Substitutions in an antibody Fv against an Arsenicicoccus TfoX domain protein

The target was the TfoX C-terminal domain-containing protein from Arsenicicoccus.

Target sequence: MTAESNHAKDVDKVSGSRARVEALPNIGPKLAAALRAVGVPDAETLRQRGSEAVWRDMREQGLFDDATSLQALEGAVRGVRWHDLDRGLRARLVEIATDPDHENGFAADAG

Starting Fv, with the heavy (H:) and light (L:) chains each numbered sequentially: VH: QVQLVQSGAEVKKPGASVKVSCKAFGYNFTRPAMHWVRQAPGQGLEWVGWIFPKYGGANYAQKFQGRVTMTRDTSISTAYMELSRLRSDDTAVYYCARNERHGGVIIYGGYWGQGTMVTVSS VL: DIQMTQSPSSVSASVGDRVTIACRASQSIGKHLNWYQQRPGKAPQLLIYAASNLLSGVPSRFSGSGSGTDFTLTINSLQPEDFATYYCQQSSFFTETFGGGTKLEIK

All structures here were computed, and every binding outcome was predicted from them rather than measured.

In the first round, L:S92F was expected to lower affinity for the target sharply. L:Ser92, in CDR-L3, had made no lasting contact, but its neighbours L:Phe93 and L:Phe94 lay against target Lys30, Ala33, Ala34, Leu63 and Phe64. The variant could not be placed reliably, perhaps because a third consecutive ring disturbed the loop. The starting design remained the current lead.

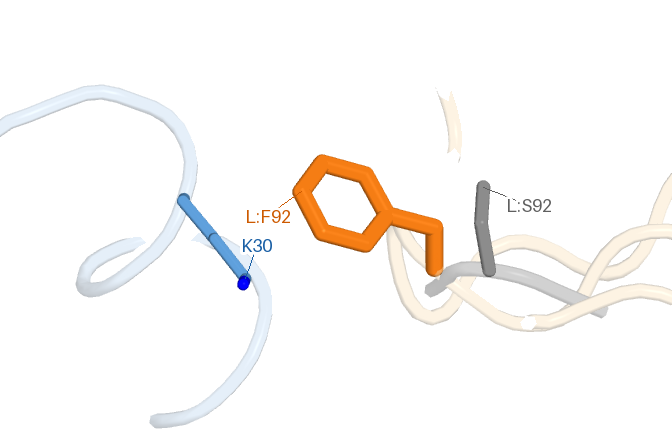
L:S92F is shown near target Lys30, with the old side chain gray, the new one orange and the target blue. Dashes in these pictures mark polar contacts in a single prediction; the description keeps to bonds found in a majority of the models.

Judged against the current lead, the H:R31L variant of round two had a far looser predicted hold on the target. H:Arg31, in CDR-H1, had formed salt bridges with target Glu60 and Glu103, made a backbone hydrogen bond to Gln61 and rested against Phe106. Leucine cannot pair with carboxylates, which probably explained why no convincing complex emerged.

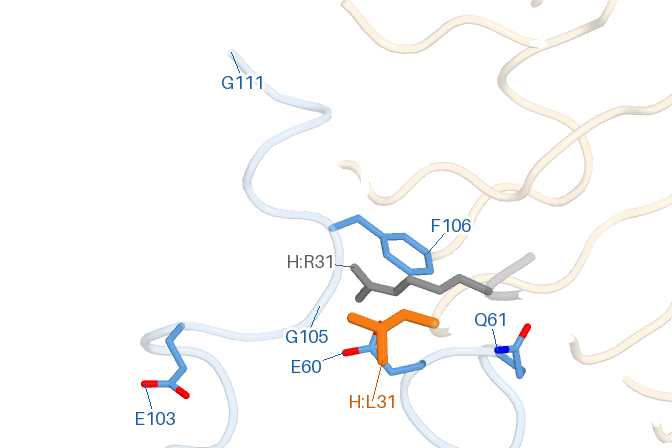
H:R31L is shown with target Glu60, Gln61, Glu103 and Phe106.

In round three, H:P32F + H:F52I + H:H102V + L:F93D produced much looser modelled binding than the current lead. H:Pro32 had touched target Phe106, H:Phe52 in CDR-H2 had covered target Ala37, Val38, Asp57 and Gln61, and L:Phe93 had met target Lys30 and Phe64. Only H:His102 had lacked a regular partner. With several packing sites altered and the new arrangement uncertain, no single substitution could be blamed.

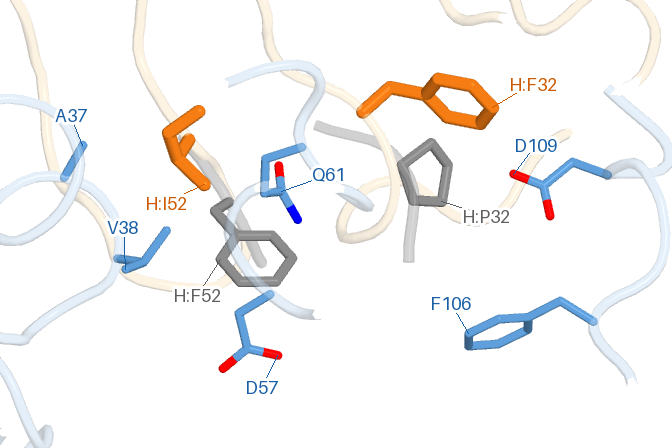
H:F52I and H:P32F are shown with target Ala37, Val38, Gln61 and Phe106.

After H:F52I + H:R101L + L:F93S + L:F94M in round four, predicted affinity was far lower. H:Arg101, in CDR-H3, had only grazed the target, whereas all three phenylalanines had packed against it, L:Phe94 on target Ala33, Ala34 and Leu63. Losing so much aromatic surface was a plausible cause, although there was no dependable structure to check.

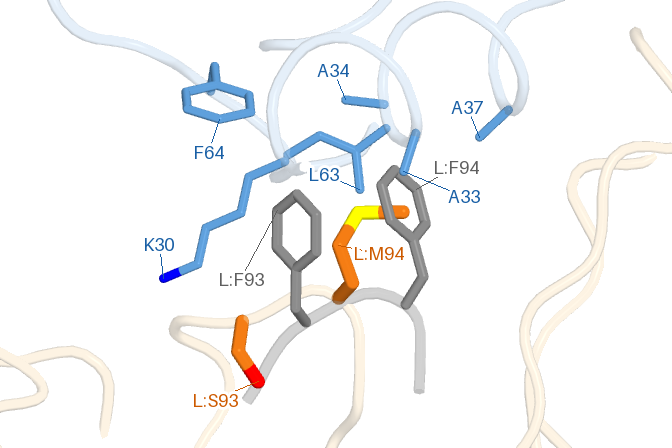
L:F94M and L:F93S are shown with target Lys30, Ala33, Ala34, Leu63 and Phe64.

Round five's H:G26N + H:Y27R + H:R31Y + H:R101T was expected to lower affinity greatly. H:Gly26 had made no persistent contact, while H:Tyr27 and H:Arg101 had merely brushed the target. The variant found no clear binding position. Removal of the H:Arg31 salt bridges may have sufficed, as round two suggested, but the other substitutions could have contributed.

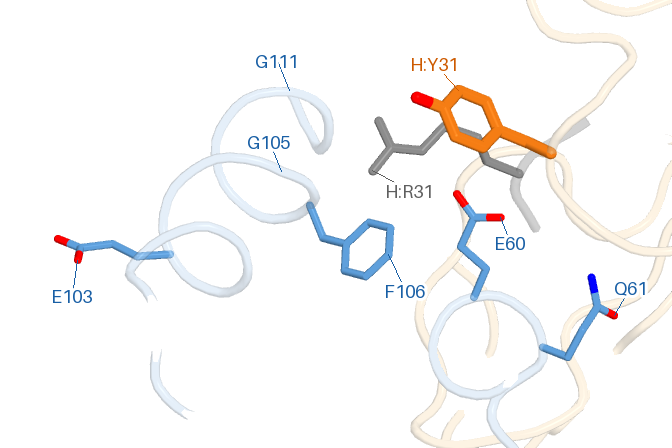
H:R31Y is shown with target Glu60, Gln61, Glu103 and Phe106.

Beside the current lead, round six's H:F52R variant was predicted to hold the target much more loosely, and its placement was unresolved. Arginine might in principle have paired with target Asp57, but the original ring had also covered Ala37 and Val38. That nonpolar patch was probably a poor place to bury a charge.

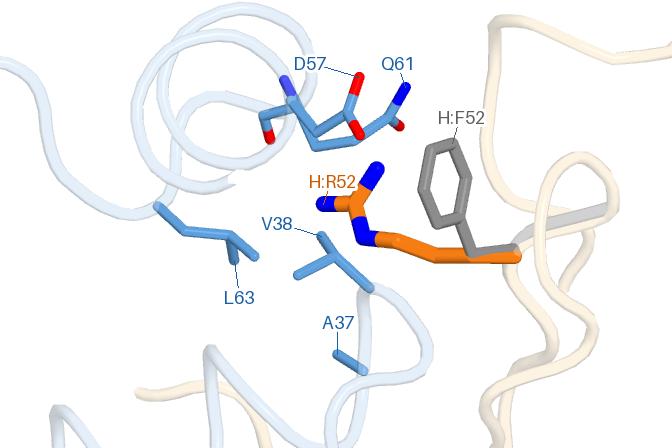
H:F52R is laid onto the earlier design's pose beside target Ala37, Val38, Asp57 and Gln61.

In round seven, H:G57E gave far weaker computed binding than the current lead. H:Gly57, in CDR-H2, had sat just within reach of target Arg36, Ala37 and Gly39. Despite the nearby positive charge, glutamate yielded no trustworthy complex, suggesting that a long, charged side chain fitted badly so close to the target backbone.

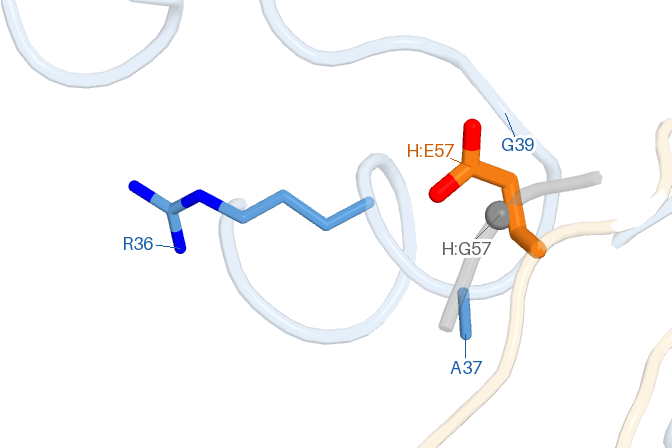
H:G57E is shown with target Arg36, Ala37 and Gly39.

After H:Y27N + H:F52Y + H:Y55F + H:G57R in round eight, modelled affinity was much lower. The set shortened H:Tyr27 near target Asp109, added a hydroxyl to H:Phe52 and removed one from H:Tyr55, which had leaned on target Val38 and Arg49. It also put another long, charged residue at H:57. Crowding there was possible, but the variant's position was too uncertain to tell.

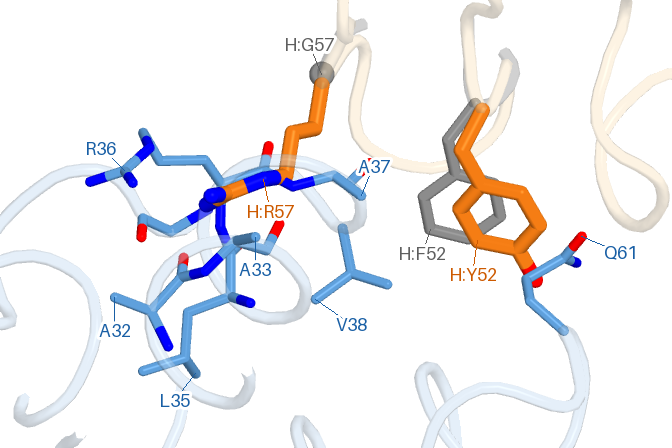
H:F52Y and H:G57R are laid onto the earlier design's pose beside target Arg36, Ala37, Val38 and Gln61.

In round nine, H:G57S was expected to raise affinity for the target. Where glycine had hardly made contact, serine hydrogen-bonded to the backbone of target Ala37 and Gly39. The end of a helix often exposes unpaired backbone groups, and a short hydroxyl side chain could apparently reach them without crowding. Elsewhere, L:Phe93 gained contact with target Ala33, and H:Arg98 lost its salt bridge to target Asp109. This variant became the current lead.

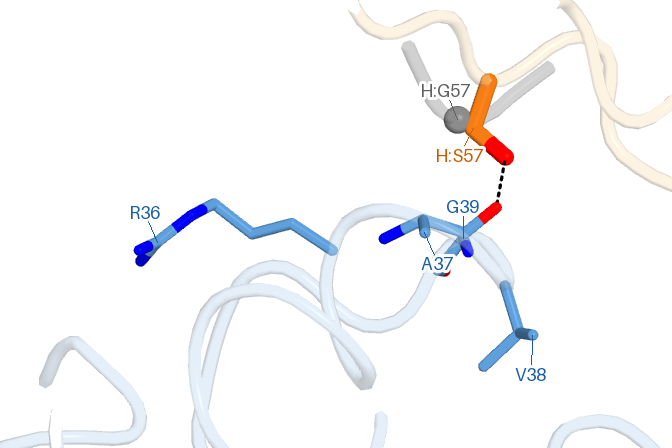
H:G57S is shown with target Arg36, Ala37, Val38 and Gly39.

Judged against that new lead, the H:F52I variant of round ten had a looser predicted hold. Phenylalanine had covered target Val38, Asp57 and Gln61, whereas isoleucine reached Ala37 and Gln61. H:Tyr55 traded packing on target Arg49 for contact with Val38 and a hydrogen bond to Asp57, H:Trp50 left target Gln61, and H:Ser57 lost its bond to target Gly39. The smaller, branched residue seemed to seat CDR-H2 less well, and the variant was set aside.

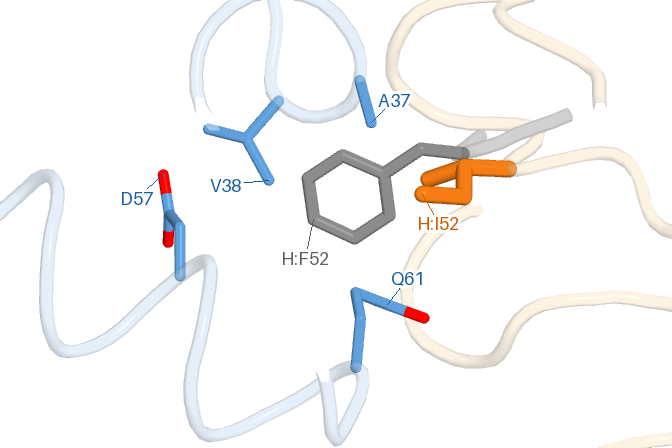
H:F52I is shown with target Ala37, Val38, Asp57 and Gln61.

In round eleven, H:F52I + H:R101L + H:G103R + H:I106A produced tighter modelled binding than the current lead. H:Arg101 had formed a salt bridge with target Asp101 in that lead; leucine instead lay against target Glu60 and Phe106, giving the aromatic ring a nonpolar partner. H:Arg103 reached target Pro100, where glycine had held nothing. H:Ala106 largely gave up isoleucine's packing on target Glu60, Gln61 and Gly62, and H:Ile52 again met target Ala37 and Gln61.

Elsewhere, H:Tyr27 settled onto target Phe106, H:Asn28 made a main-chain hydrogen bond with the same residue, and H:Tyr55 bonded to the backbone of target Val38. H:Trp50 lost some packing, and H:Lys54 its salt bridge to target Asp57. Since H:F52I alone had been unfavorable, the gain probably arose from the CDR-H3 changes. All four substitutions were carried forward with H:G57S.

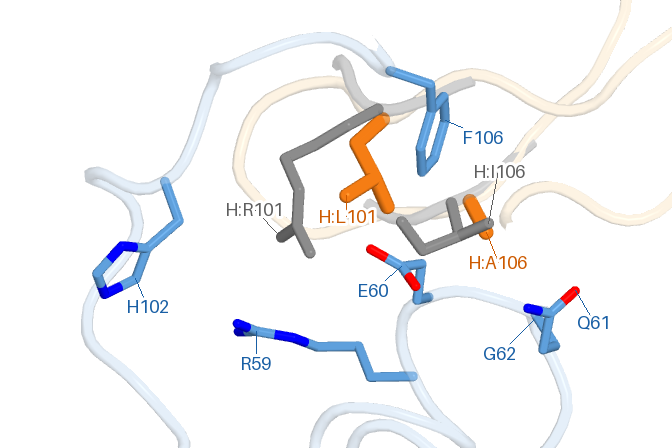
H:R101L and H:I106A are shown with target Glu60, Gln61, Gly62 and Phe106, the old binder laid onto the new pose.

After H:V105A in round twelve, predicted affinity was lower. Neither side chain at this CDR-H3 position kept a contact with the target, so direct interactions did not explain the result. H:Leu101 and H:Arg103 gained backbone hydrogen bonds with target Gly105 and Asn104, respectively, while H:Tyr27 and H:Asn28 released target Phe106. Valine may have mattered through the shape of its loop.

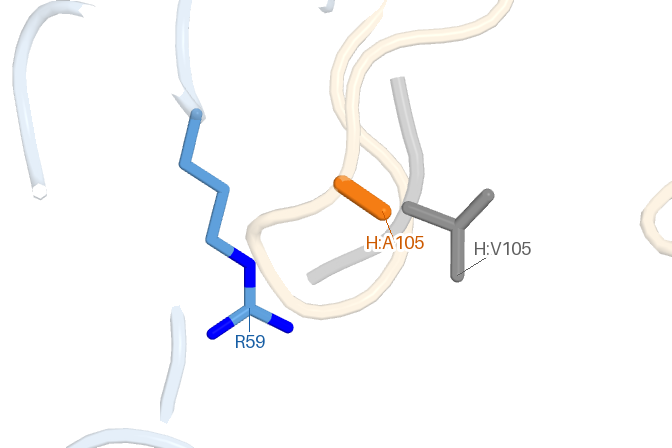
H:V105A is shown near target Arg59.

Round thirteen's H:R31W was expected to reduce affinity. Tryptophan preserved the backbone hydrogen bond to target Gln61 and the packing on Phe106, but could not replace the salt bridge to Glu60. H:Tyr27 and H:Asn28 also parted from target Phe106, and H:Tyr55 lost a hydrogen bond to target Arg49. As with leucine earlier, nonpolar bulk appeared to be no substitute for positive charge.

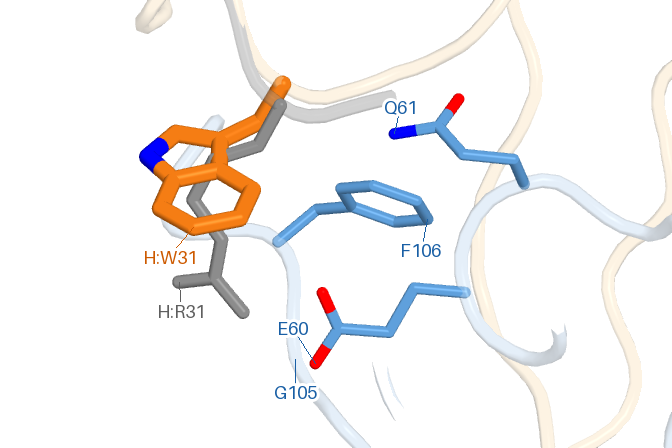
H:R31W is shown with target Glu60, Gln61, Gly105 and Phe106.

Against the current lead, the H:L101R reversion of round fourteen had a looser computed grip. Arginine kept leucine's contacts with target Glu60 and Phe106, touched Gly105 and added a salt bridge to Glu103. However, H:Tyr27 and H:Asn28 lost target Phe106, and H:Tyr55 lost its bond to the target Val38 backbone. This round isolated a benefit of H:Leu101 and suggested that an added salt bridge need not repay contacts disturbed elsewhere.

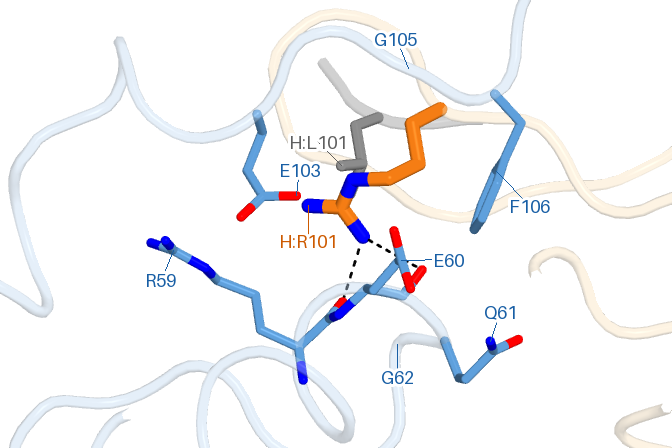
H:L101R is shown with target Glu60, Glu103, Gly105 and Phe106.

In round fifteen, H:P32A + H:I52E + H:H102E + H:G104N produced far looser predicted binding than the current lead. H:Pro32 had rested on target Phe106 and H:Ile52 on target Ala37 and Gln61, while H:His102 and H:Gly104 had skimmed target Glu103 and Arg59. No credible complex resulted. The new glutamates may have been repelled by this acidic surface, though their effects were not separated from the rest.

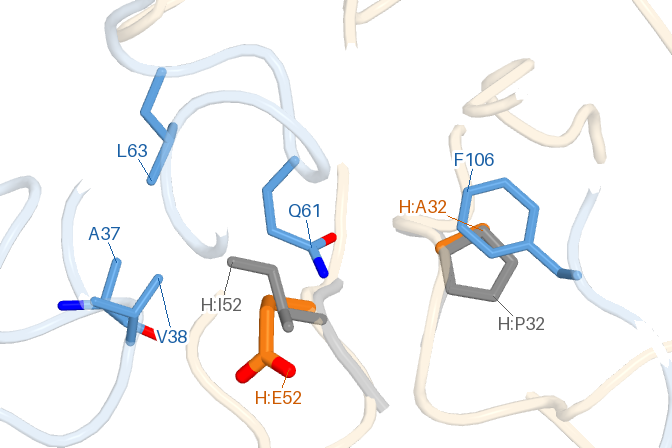
H:I52E and H:P32A are laid onto the earlier design's pose beside target Ala37, Val38, Gln61 and Phe106.

After H:N28T + H:L101W + H:R103G + L:F94M in round sixteen, expected affinity was about the same. The Fv shifted on the target. H:Thr28 lacked asparagine's bonds to target Phe106 and Asp109, H:Gly103 gave up target Pro100, and H:Tyr27 and H:Pro32 left target Phe106. L:Met94 kept target Ala33, Ala34 and Leu63 but not Ala37. In return, H:Trp101 covered target Glu60, Phe106 and Asp109 and bonded to the Glu60 backbone, while H:Arg98 regained its salt bridge to target Asp109. Gains and losses apparently balanced, and the current lead was retained.

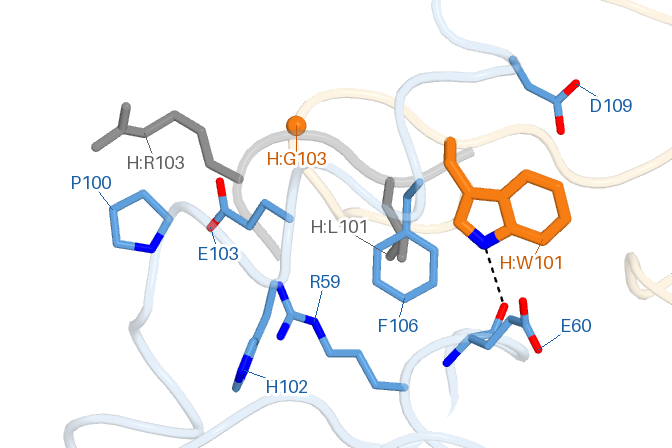
H:L101W and H:R103G are shown with target Glu60, Pro100, Glu103, Phe106 and Asp109.

The best design was therefore that of round eleven, carrying H:F52I + H:G57S + H:R101L + H:G103R + H:I106A. It was predicted to bind far better than the starting Fv, with moderate confidence in the modelled interface.

Final sequence: VH: QVQLVQSGAEVKKPGASVKVSCKAFGYNFTRPAMHWVRQAPGQGLEWVGWIIPKYGSANYAQKFQGRVTMTRDTSISTAYMELSRLRSDDTAVYYCARNELHRGVAIYGGYWGQGTMVTVSS VL: DIQMTQSPSSVSASVGDRVTIACRASQSIGKHLNWYQQRPGKAPQLLIYAASNLLSGVPSRFSGSGSGTDFTLTINSLQPEDFATYYCQQSSFFTETFGGGTKLEIK

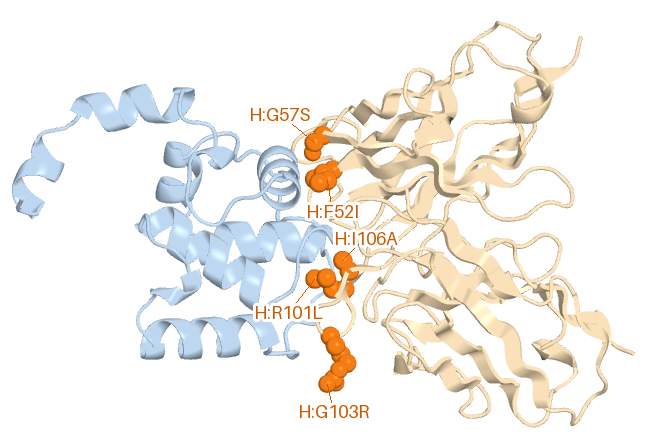
The final complex is shown with the target pale blue, the binder pale orange and side chains changed from the start as orange spheres.

Overall, the predictions favored a binder that engaged both the target's helices and its loop around Phe106. On the helical side, they favored a small hydrogen-bonding serine at H:57 for the target Ala37 backbone and a nonpolar residue at H:52, where phenylalanine beat isoleucine in isolation. H:Trp50, H:Tyr55, L:Phe93 and L:Phe94 supplied the surrounding aromatic surface, while H:Ala33 and H:Asn99 hydrogen-bonded with target Gln61.

Toward the loop, they favored arginine at H:31 to pair with target Glu60, a hydrophobic residue such as leucine at H:101 against target Phe106, and valine over alanine at H:105. H:Tyr27, H:Asn28 and H:Pro32 also held target Phe106, and losing their contacts was tolerated only in a variant with a shifted pose and new contacts of its own. The predictions disfavored charged residues at H:52, long charged ones at H:57, phenylalanine at L:92, loss of the charge at H:31 and removal of several interface rings at once.